Designing an antibody Fv against a YCII-related protein

The target is a YCII-related domain-containing protein from Smittium culicis, possibly just one domain of it.

Target sequence: MTVKNPTKFLVYIENKRDQKAIQALNVIREQHLVSAKNAQKNDIISLRSEMLDKNGKVIANSFVCFLESVEEIKSFLTRDIYYKMGVWDFNTLKITEI

Starting Fv: VH: QVQLQQSGAELVRPGTSVKISCKASGYNFEFALMGWVKQRPGHGLEWIGDIWPGGSKTNYNEKFKGKATLTADTSSSTAYMQLSSLTSEDSAVYFCATRKEPDYYWGQGTTLTVSS VL: DIQMTQSSSSFSVSLGDRTTITCKASEDVGLFLAWFQQKPGNAPRLLISGALLLHTGVPSRFSGSGSGKDYTLSITSLQTEDVATYYCQQDLSLTNTFGGGTKLEIK

Predicted structure:
């Protein structure tokens, strides 16, 4: 019997910097964290980290993702409240197989 | 400037099929879900389903499985909805809609009339 | 599927008054809730996203509140241009659903 290693991806995405995105982040962050914790519990993601600027403001997120393809990862990200409310800057999205 | 331009009104007979198009411009078509919504007089708004064009993944309201088929052509940035086995219950205005940050964008609507 | 119920199908309200429109979900939808305005012959227009966030260009007399299963759209100082049908929508689940709509009329 051969056990296949799950495909792993490093995902990195920055937050938008305009005031409307910052306002949205402040309102919805707790709901996003609930969703992220559920995704970790279900083994979809791990090692979620927030990157901070010098003032302690969250400016980016990274995590390891166990979905099968870049396309599935993008589909997963587009269902997140950070995508829907305009917190994430999708132009900065980087997905790297590891 | 995001635009969703839908195909024109259709007058069709019961039992036939129709294909409604939604041409997108002004954003990366592959990165956004395209949803479809039905509106009959007196019945409000009903979500039919959506498609993620980048992966061709679809999700359907159970009520519309077998009735609606969603497809997308990324080379032309156009989403399609085919409605089959038409009845008078299918007479409605149909909207395509997508979300691009920060806004939701809706097509202008396509009126379908199914008449014998 | 998550059912969205708007208990009132229509209201008649005086100009300048405050009114509220309610939306109840069959399950906790978090902040995955939007409010739309639709006038006859037009596509819906987004008013509130994330249950609480006023959409750019929408007058400040509109506001959203609520959490869990219970959500409210408030309109203060009602204007003639606010005559429309209002819909809530949840998009937490893969199967999105709308409320039945609430038509707002002027007395």
């Amino acid at each position: 019997m051969t056990v296949k290693n799950p495909t792993k991806f490093l995902v990195y995405i920055e937050n938008k910097r305009d005031q409307k995105a910052i306002q949205a982040l402040n309102v919805i962050r707790e709901q996003h964290l609930v969703s992220a914790k559920n995704a970790q519990k279900n083994d979809i993601i791990s090692l979620r980290s927030e990157m901070l600027d010098k003032n302690g403001k969250v400016i980016a997120n990274s995590f390891v993702c166990f979905l099968e393809s870049v396309e599935e990862i993008k589909s997963f990200l587009t269902r997140d409240i950070y995508y829907k409310m305009g917190v994430w800057d999708f132009n900065t999205l980087k997905i790297t197989e590891i | 400037q995001v635009q969703l331009q839908q195909s024109g009104a259709e007058l069709v007979r019961p039992g036939t099929s129709v294909k409604i198009s939604c041409k997108a411009s002004g954003y990366n078509f592959e990165f956004a879900l395209m949803g479809w919504v039905k509106q009959r007089p007196g019945h409000g708004l009903e979500w039919i389903g959506d498609i993620w064009p980048g992966g061709s993944k679809t999700n359907y309201n159970e009520k519309f499985k077998g009735k609606a088929t969603l497809t997308a052509d990324t080379s032309s940035s156009t989403a399609y909805m085919q409605l089959s086995s038409l009845t008078s219950e299918d007479s409605a205005v149909y909207f395509c809609a997508t979300r691009k940050e920060p806004d939701y964008y809706w097509g202008q609507g396509t009126t379908l009339t199914v008449s014998s | 599927d998550i059912q969205m119920t708007q208990s009132s199908s229509s209201f008649s309200v005086s100009l300048g008054d405050r009114t509220t429109i309610t939306c109840k979900a069959s399950e906790d939808v978090g902040l995955f809730l939007a409010w739309f305005q639709q006038k006859p012959g037009n596509a819906p227009r987004l008013l509130i996203s994330g249950a609480l966030l006023l959409h750019t260009g929408v007058p400040s007399r509109f506001s959203g509140s609520g959490s869990g299963k219970d959500y409210t759209l408030s309109i203060t100082s009602l204007q003639t241009e606010d005559v429309a049908t209002y819909y809530c929508q949840q998009d937490l689940s893969l199967t999105n659903t709308f409320g039945g709509g609430t038509k707002l009329e002027i007395k």

The site is mostly helical, spanning target K20 to S35 and E71 to M85, with nearby loops. Binder residues are marked VH or VL and numbered sequentially along each chain; all others are the target's. Every structure here is modeled, so every effect on binding is a prediction. Each step is compared with the parent, the best design so far.

Step 1. What does VH F31->W + VH E101->Y do? VH F31 has a backbone hydrogen bond to Y83, while VH E101 grazes K16, Y83 and G86.

Result: The pair is predicted to be strongly deleterious. No reliable complex emerges, so the cause is unclear.

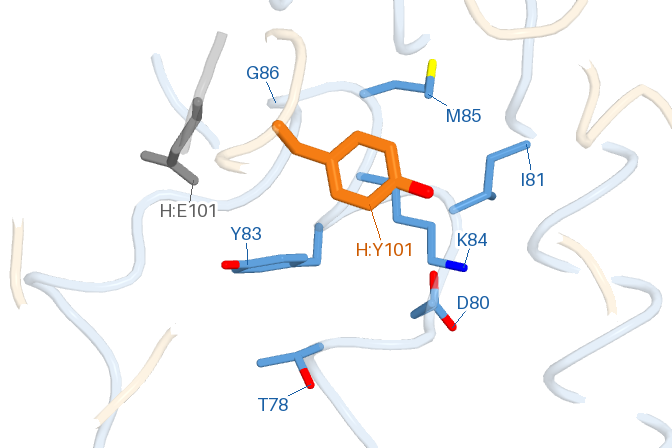
VH E101->Y overlaid on the parent's pose near Y83, K84 and G86, with the old side chain gray, the new one orange and target residues blue. Each close-up shows one of several predicted models, with close polar atoms joined by dashes; some don't hold up in repeat predictions, and the text doesn't count them.

Step 2. How does VH A32->W + VL T56->D fare? The alanine brushes Y83, and the threonine hydrogen-bonds to K20.

Result: The predicted effect is strongly negative, with no dependable pose. Tryptophan may be too bulky here.

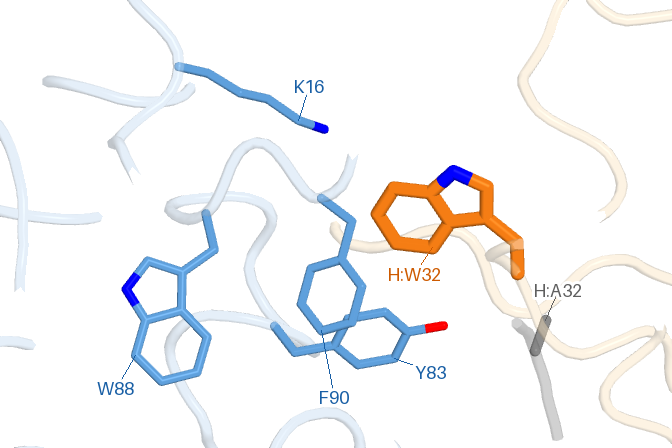
VH A32->W with target K16, Y83, W88 and F90.

Step 3. What about VH K57->Q + VL L53->E? The lysine just reaches S75, and the leucine rests against A24 and V27.

Result: This is expected to reduce affinity sharply. Placement becomes uncertain, perhaps because a charge suits that nonpolar patch poorly.

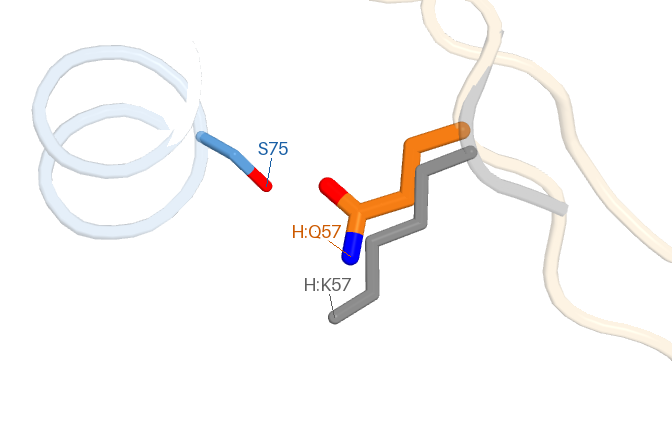
VH K57->Q overlaid on the parent's pose beside S75.

Step 4. What follows from VH A32->L + VH W52->F? VH A32 skims Y83, and VH W52 covers E71, K74 and S75.

Result: The predicted effect is negative. The leucine meets Y83, while the phenylalanine contacts K74 and T78 but leaves E71 and S75. The smaller ring may cover this helix less well.

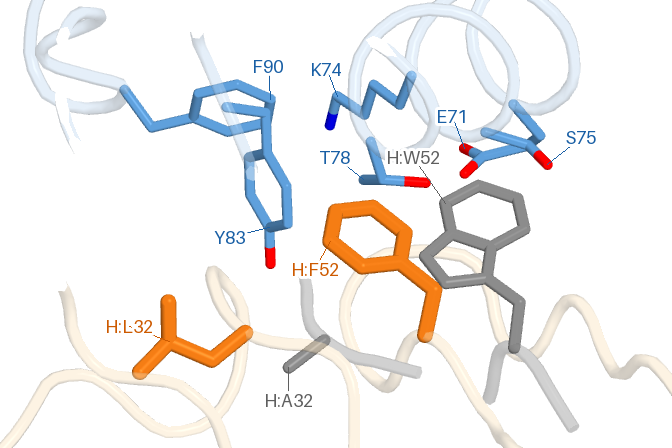
VH W52->F + VH A32->L with target E71, K74, S75, T78 and Y83.

Step 5. What does VH P102->R + VL L53->F bring? The proline has no stable target contact, and the leucine lies on A24 and V27.

Result: The pair is predicted to be strongly beneficial and becomes the parent. VH R102 lies along K20 and M85, hydrogen-bonding to their backbones despite K20's like charge, and forms a backbone-to-backbone bond with K84. VL F53 extends the nonpolar contact to I28 and M85. Both plausibly help by engaging the site's two helical stretches together.

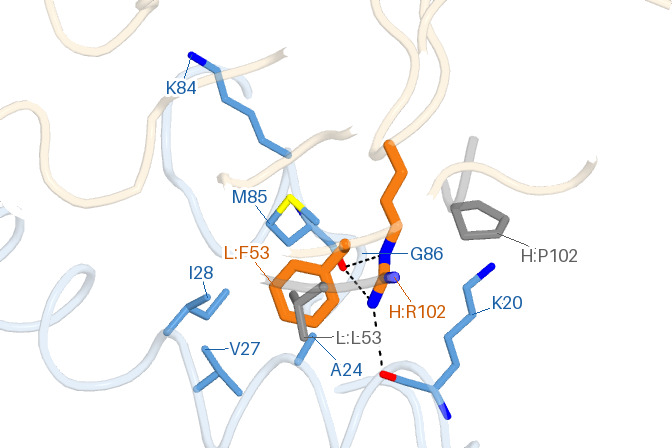
VL L53->F + VH P102->R with target K20, A24, V27, I28, K84 and M85.

Step 6. How does VL G30->T + VL S49->M compare? The glycine grazes Q31 and I81, and the framework serine sits against M85.

Result: Affinity is expected to fall steeply. Both positions keep their partners, so the contacts do not explain the loss.

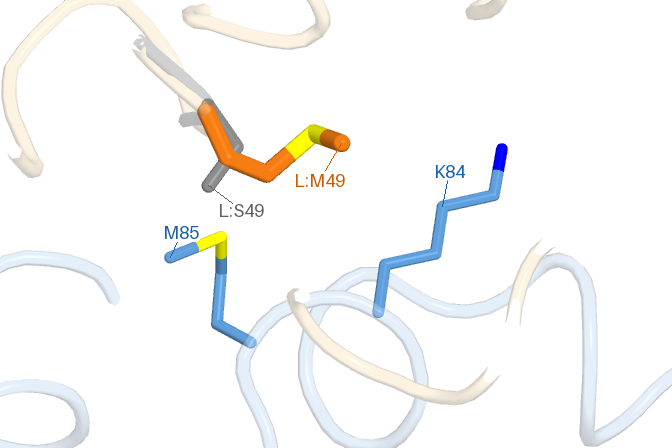
VL S49->M with target K84 and M85.

Step 7. What happens with VH R102->P + VL F32->Y? The arginine bonds to the K20, K84 and M85 backbones, and the phenylalanine contacts Q31, I81 and K84.

Result: The predicted effect is strongly negative, and no trustworthy pose remains. Proline cannot donate those hydrogen bonds, but the starting design docks with it, so the tyrosine may contribute too.

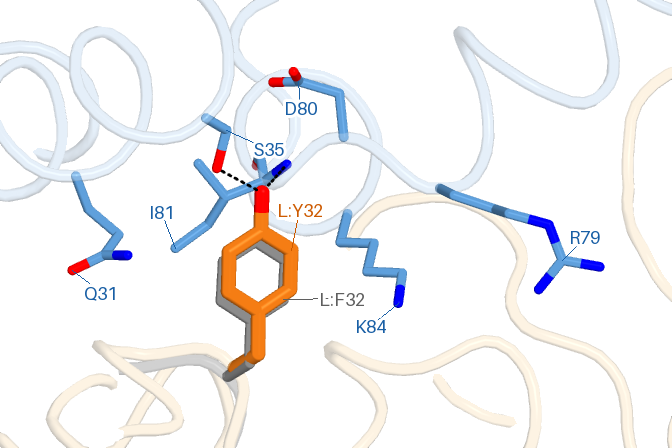
VL F32->Y with target Q31, S35, I81 and K84.

Step 8. What of VH L33->F + VL F32->L? VH L33 leans on R79, and VL F32 on Q31, I81 and K84.

Result: This is predicted to be neutral, and the parent stays. VH F33 adds S75 and VL L32 trades Q31 for M85, while the VH K57 salt bridge to E72 disappears. Gains and losses may cancel.

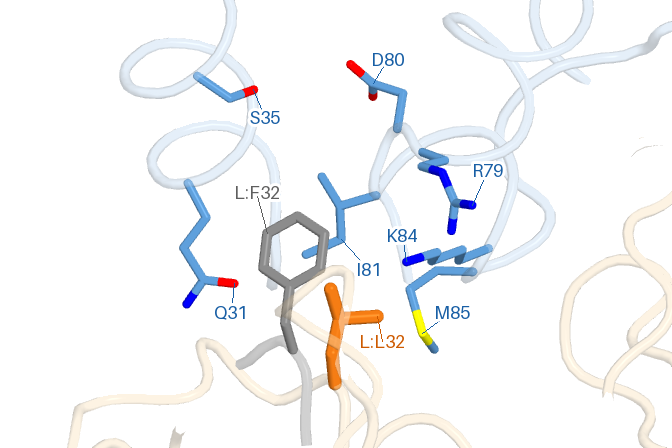
VL F32->L with target Q31, I81, K84 and M85.

Step 9. What does VH W52->K + VL D91->E do? The tryptophan hydrogen-bonds to E71 and covers K74, S75 and T78; the aspartate forms a salt bridge and backbone bond with K84.

Result: The pair is predicted to be highly deleterious. The pose changes: VH K52 has no lasting contact, and VL E91 makes a backbone bond with K94. Disturbing two anchors probably dislodges the Fv.

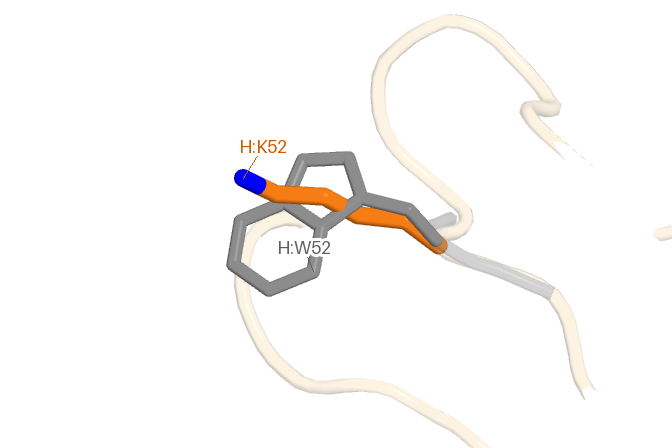
VH W52->K with the old binder overlaid on the new pose, where no target residue is near enough to draw.

Step 10. How about VH G55->Y + VH N59->T? These residues lightly touch E71 and R79, respectively.

Result: The predicted effect is neutral. The tyrosine settles against E71, perhaps offsetting the loss of the VH N59 contact, the VH D50 salt bridge to R79 and the VH W52 bond to E71.

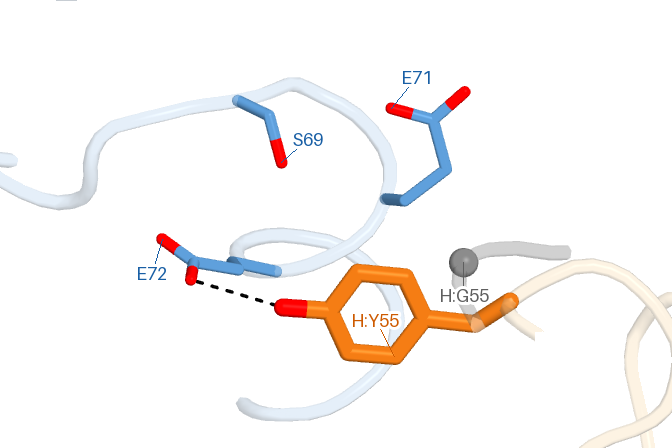
VH G55->Y with target S69, E71 and E72.

Step 11. What comes of VH L33->H + VH G55->D? The leucine rests on R79, and the glycine brushes E71.

Result: This is expected to enhance affinity and becomes the parent. VH H33 hydrogen-bonds to S75 and R79, which neither leucine nor phenylalanine does, making it the likelier contributor. VH D55 contacts E71 despite their like charges.

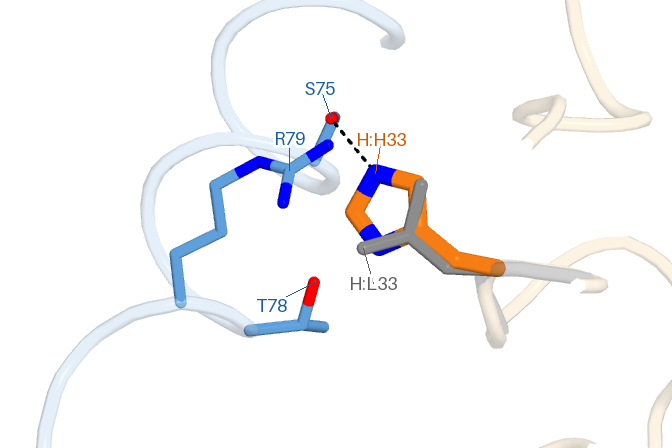
VH L33->H with target S75, T78 and R79.

Step 12. How does VH K57->N + VL L52->F fare? The lysine forms a salt bridge with E72, and the leucine grazes V27.

Result: The pair is predicted to be deleterious. The phenylalanine meets V27 more fully, but the short, uncharged asparagine loses the salt bridge, which may matter more.

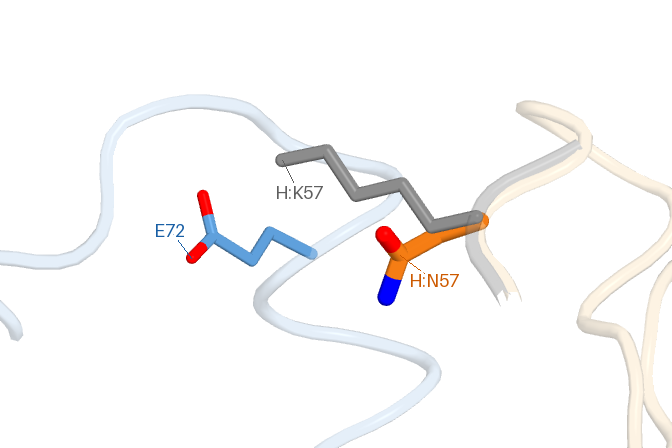
VH K57->N with target E72.

Step 13. What about VH F31->I + VH D55->N? The phenylalanine lies against K74 and F90, and the aspartate against E71.

Result: Affinity is expected to stay about level, so the parent is kept. The isoleucine retains F90 and the asparagine E71, suggesting that neither the ring nor the charge is essential.

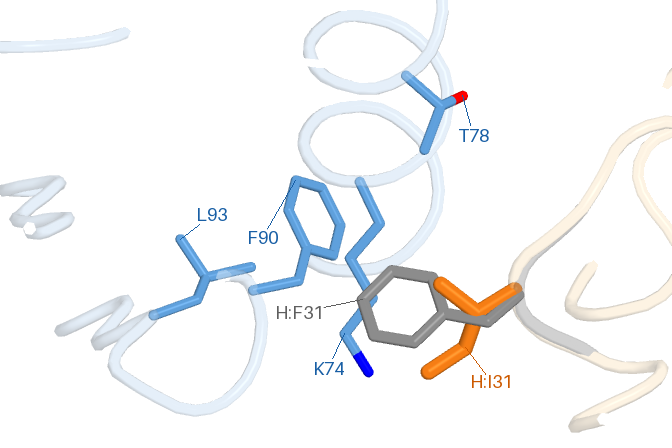
VH F31->I with target K74, T78, F90 and L93.

Step 14. What does VH R99->E + VL G50->Y do? The arginine bonds to the K84 backbone, close to that lysine's like charge, and the glycine skims M85.

Result: The predicted effect is negative. VH E99 gains a salt bridge to K84, and VL Y50 contacts I81, K84 and M85. However, hydrogen bonds from VH positions 99, 101 and 102 to the target backbone are lost, suggesting that CDR-H3 sits less well.

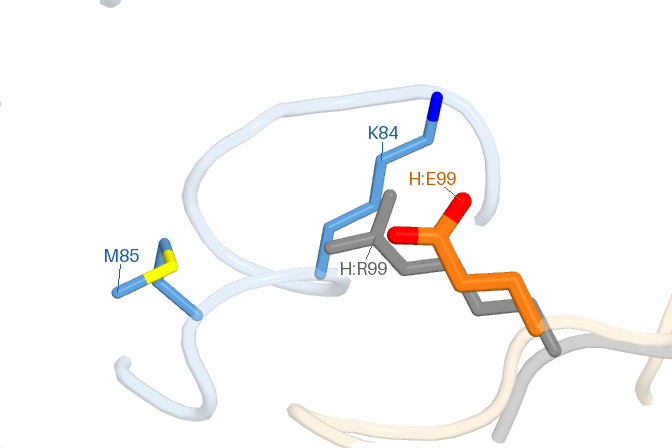
VH R99->E with target K84 and M85.

Step 15. What follows from VH R102->G + VL G50->E? The arginine engages K20, K84 and M85, and the glycine just reaches M85.

Result: This is expected to reduce affinity greatly. VH G102 makes only a backbone bond with Y83, and VL E50 puts a charge against nonpolar I81 and M85. Either could be costly.

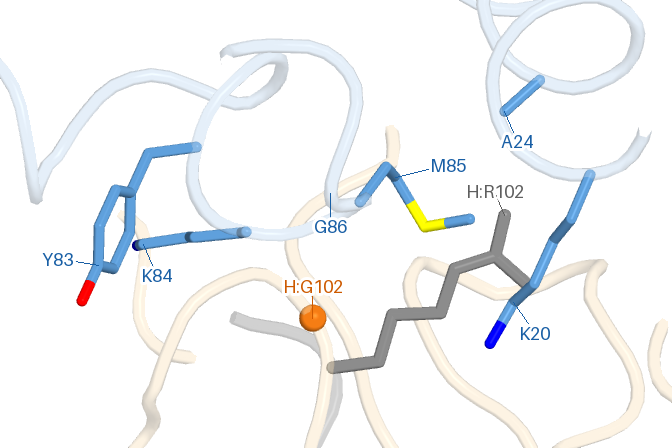
VH R102->G with target K20, Y83, K84 and M85.

Step 16. How does VH F31->I + VL L94->Y compare? The phenylalanine contacts K74 and F90, and the leucine R79.

Result: The pair is predicted to be neutral, and the parent stays. The isoleucine only brushes K74, T78 and Y83, while the tyrosine keeps R79. Both positions appear to allow some variation.

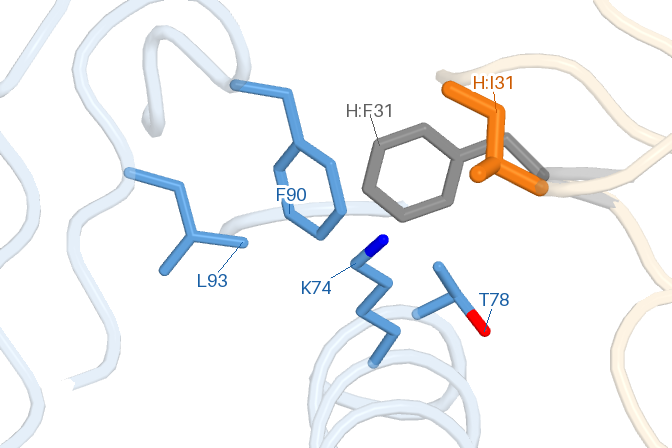
VH F31->I with target K74, T78, F90 and L93.

The best design comes from step 11 and carries VH L33->H + VH G55->D + VH P102->R + VL L53->F. Its interface is modeled with confidence, and it is predicted to bind far better than the start.

Final Fv: VH: QVQLQQSGAELVRPGTSVKISCKASGYNFEFAHMGWVKQRPGHGLEWIGDIWPGDSKTNYNEKFKGKATLTADTSSSTAYMQLSSLTSEDSAVYFCATRKERDYYWGQGTTLTVSS VL: DIQMTQSSSSFSVSLGDRTTITCKASEDVGLFLAWFQQKPGNAPRLLISGALFLHTGVPSRFSGSGSGKDYTLSITSLQTEDVATYYCQQDLSLTNTFGGGTKLEIK

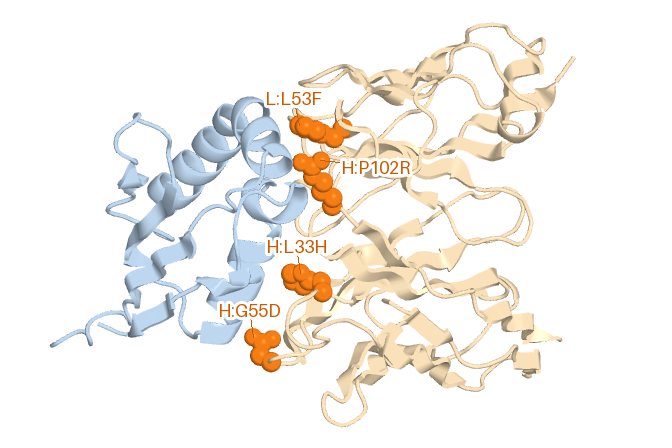
The whole final complex, with the target pale blue, the binder pale orange and side chains that differ from the start as orange spheres.

What does this target want? Because mutations come in pairs, individual roles are inferred. The predictions favor an aromatic ring at VL 53 over A24, V27, I28 and M85, and arginines at VH 99 and 102 that bond to the target backbone around K20, K84 and M85, even beside lysines. Along the E71 to R79 stretch, they favor tryptophan at VH 52, hydrogen-bonding histidine at VH 33 and lysine at VH 57 for E72. The salt bridges from VH D50 to R79 and VL D91 to K84 complete the modeled interface.

VH 55, VL 94 and, within limits, VH 31 appear tolerant. The predictions argue against enlarging VH A32, VL S49 or VL G50, placing acids on the nonpolar patch, or giving up backbone hydrogen bonds to gain a salt bridge.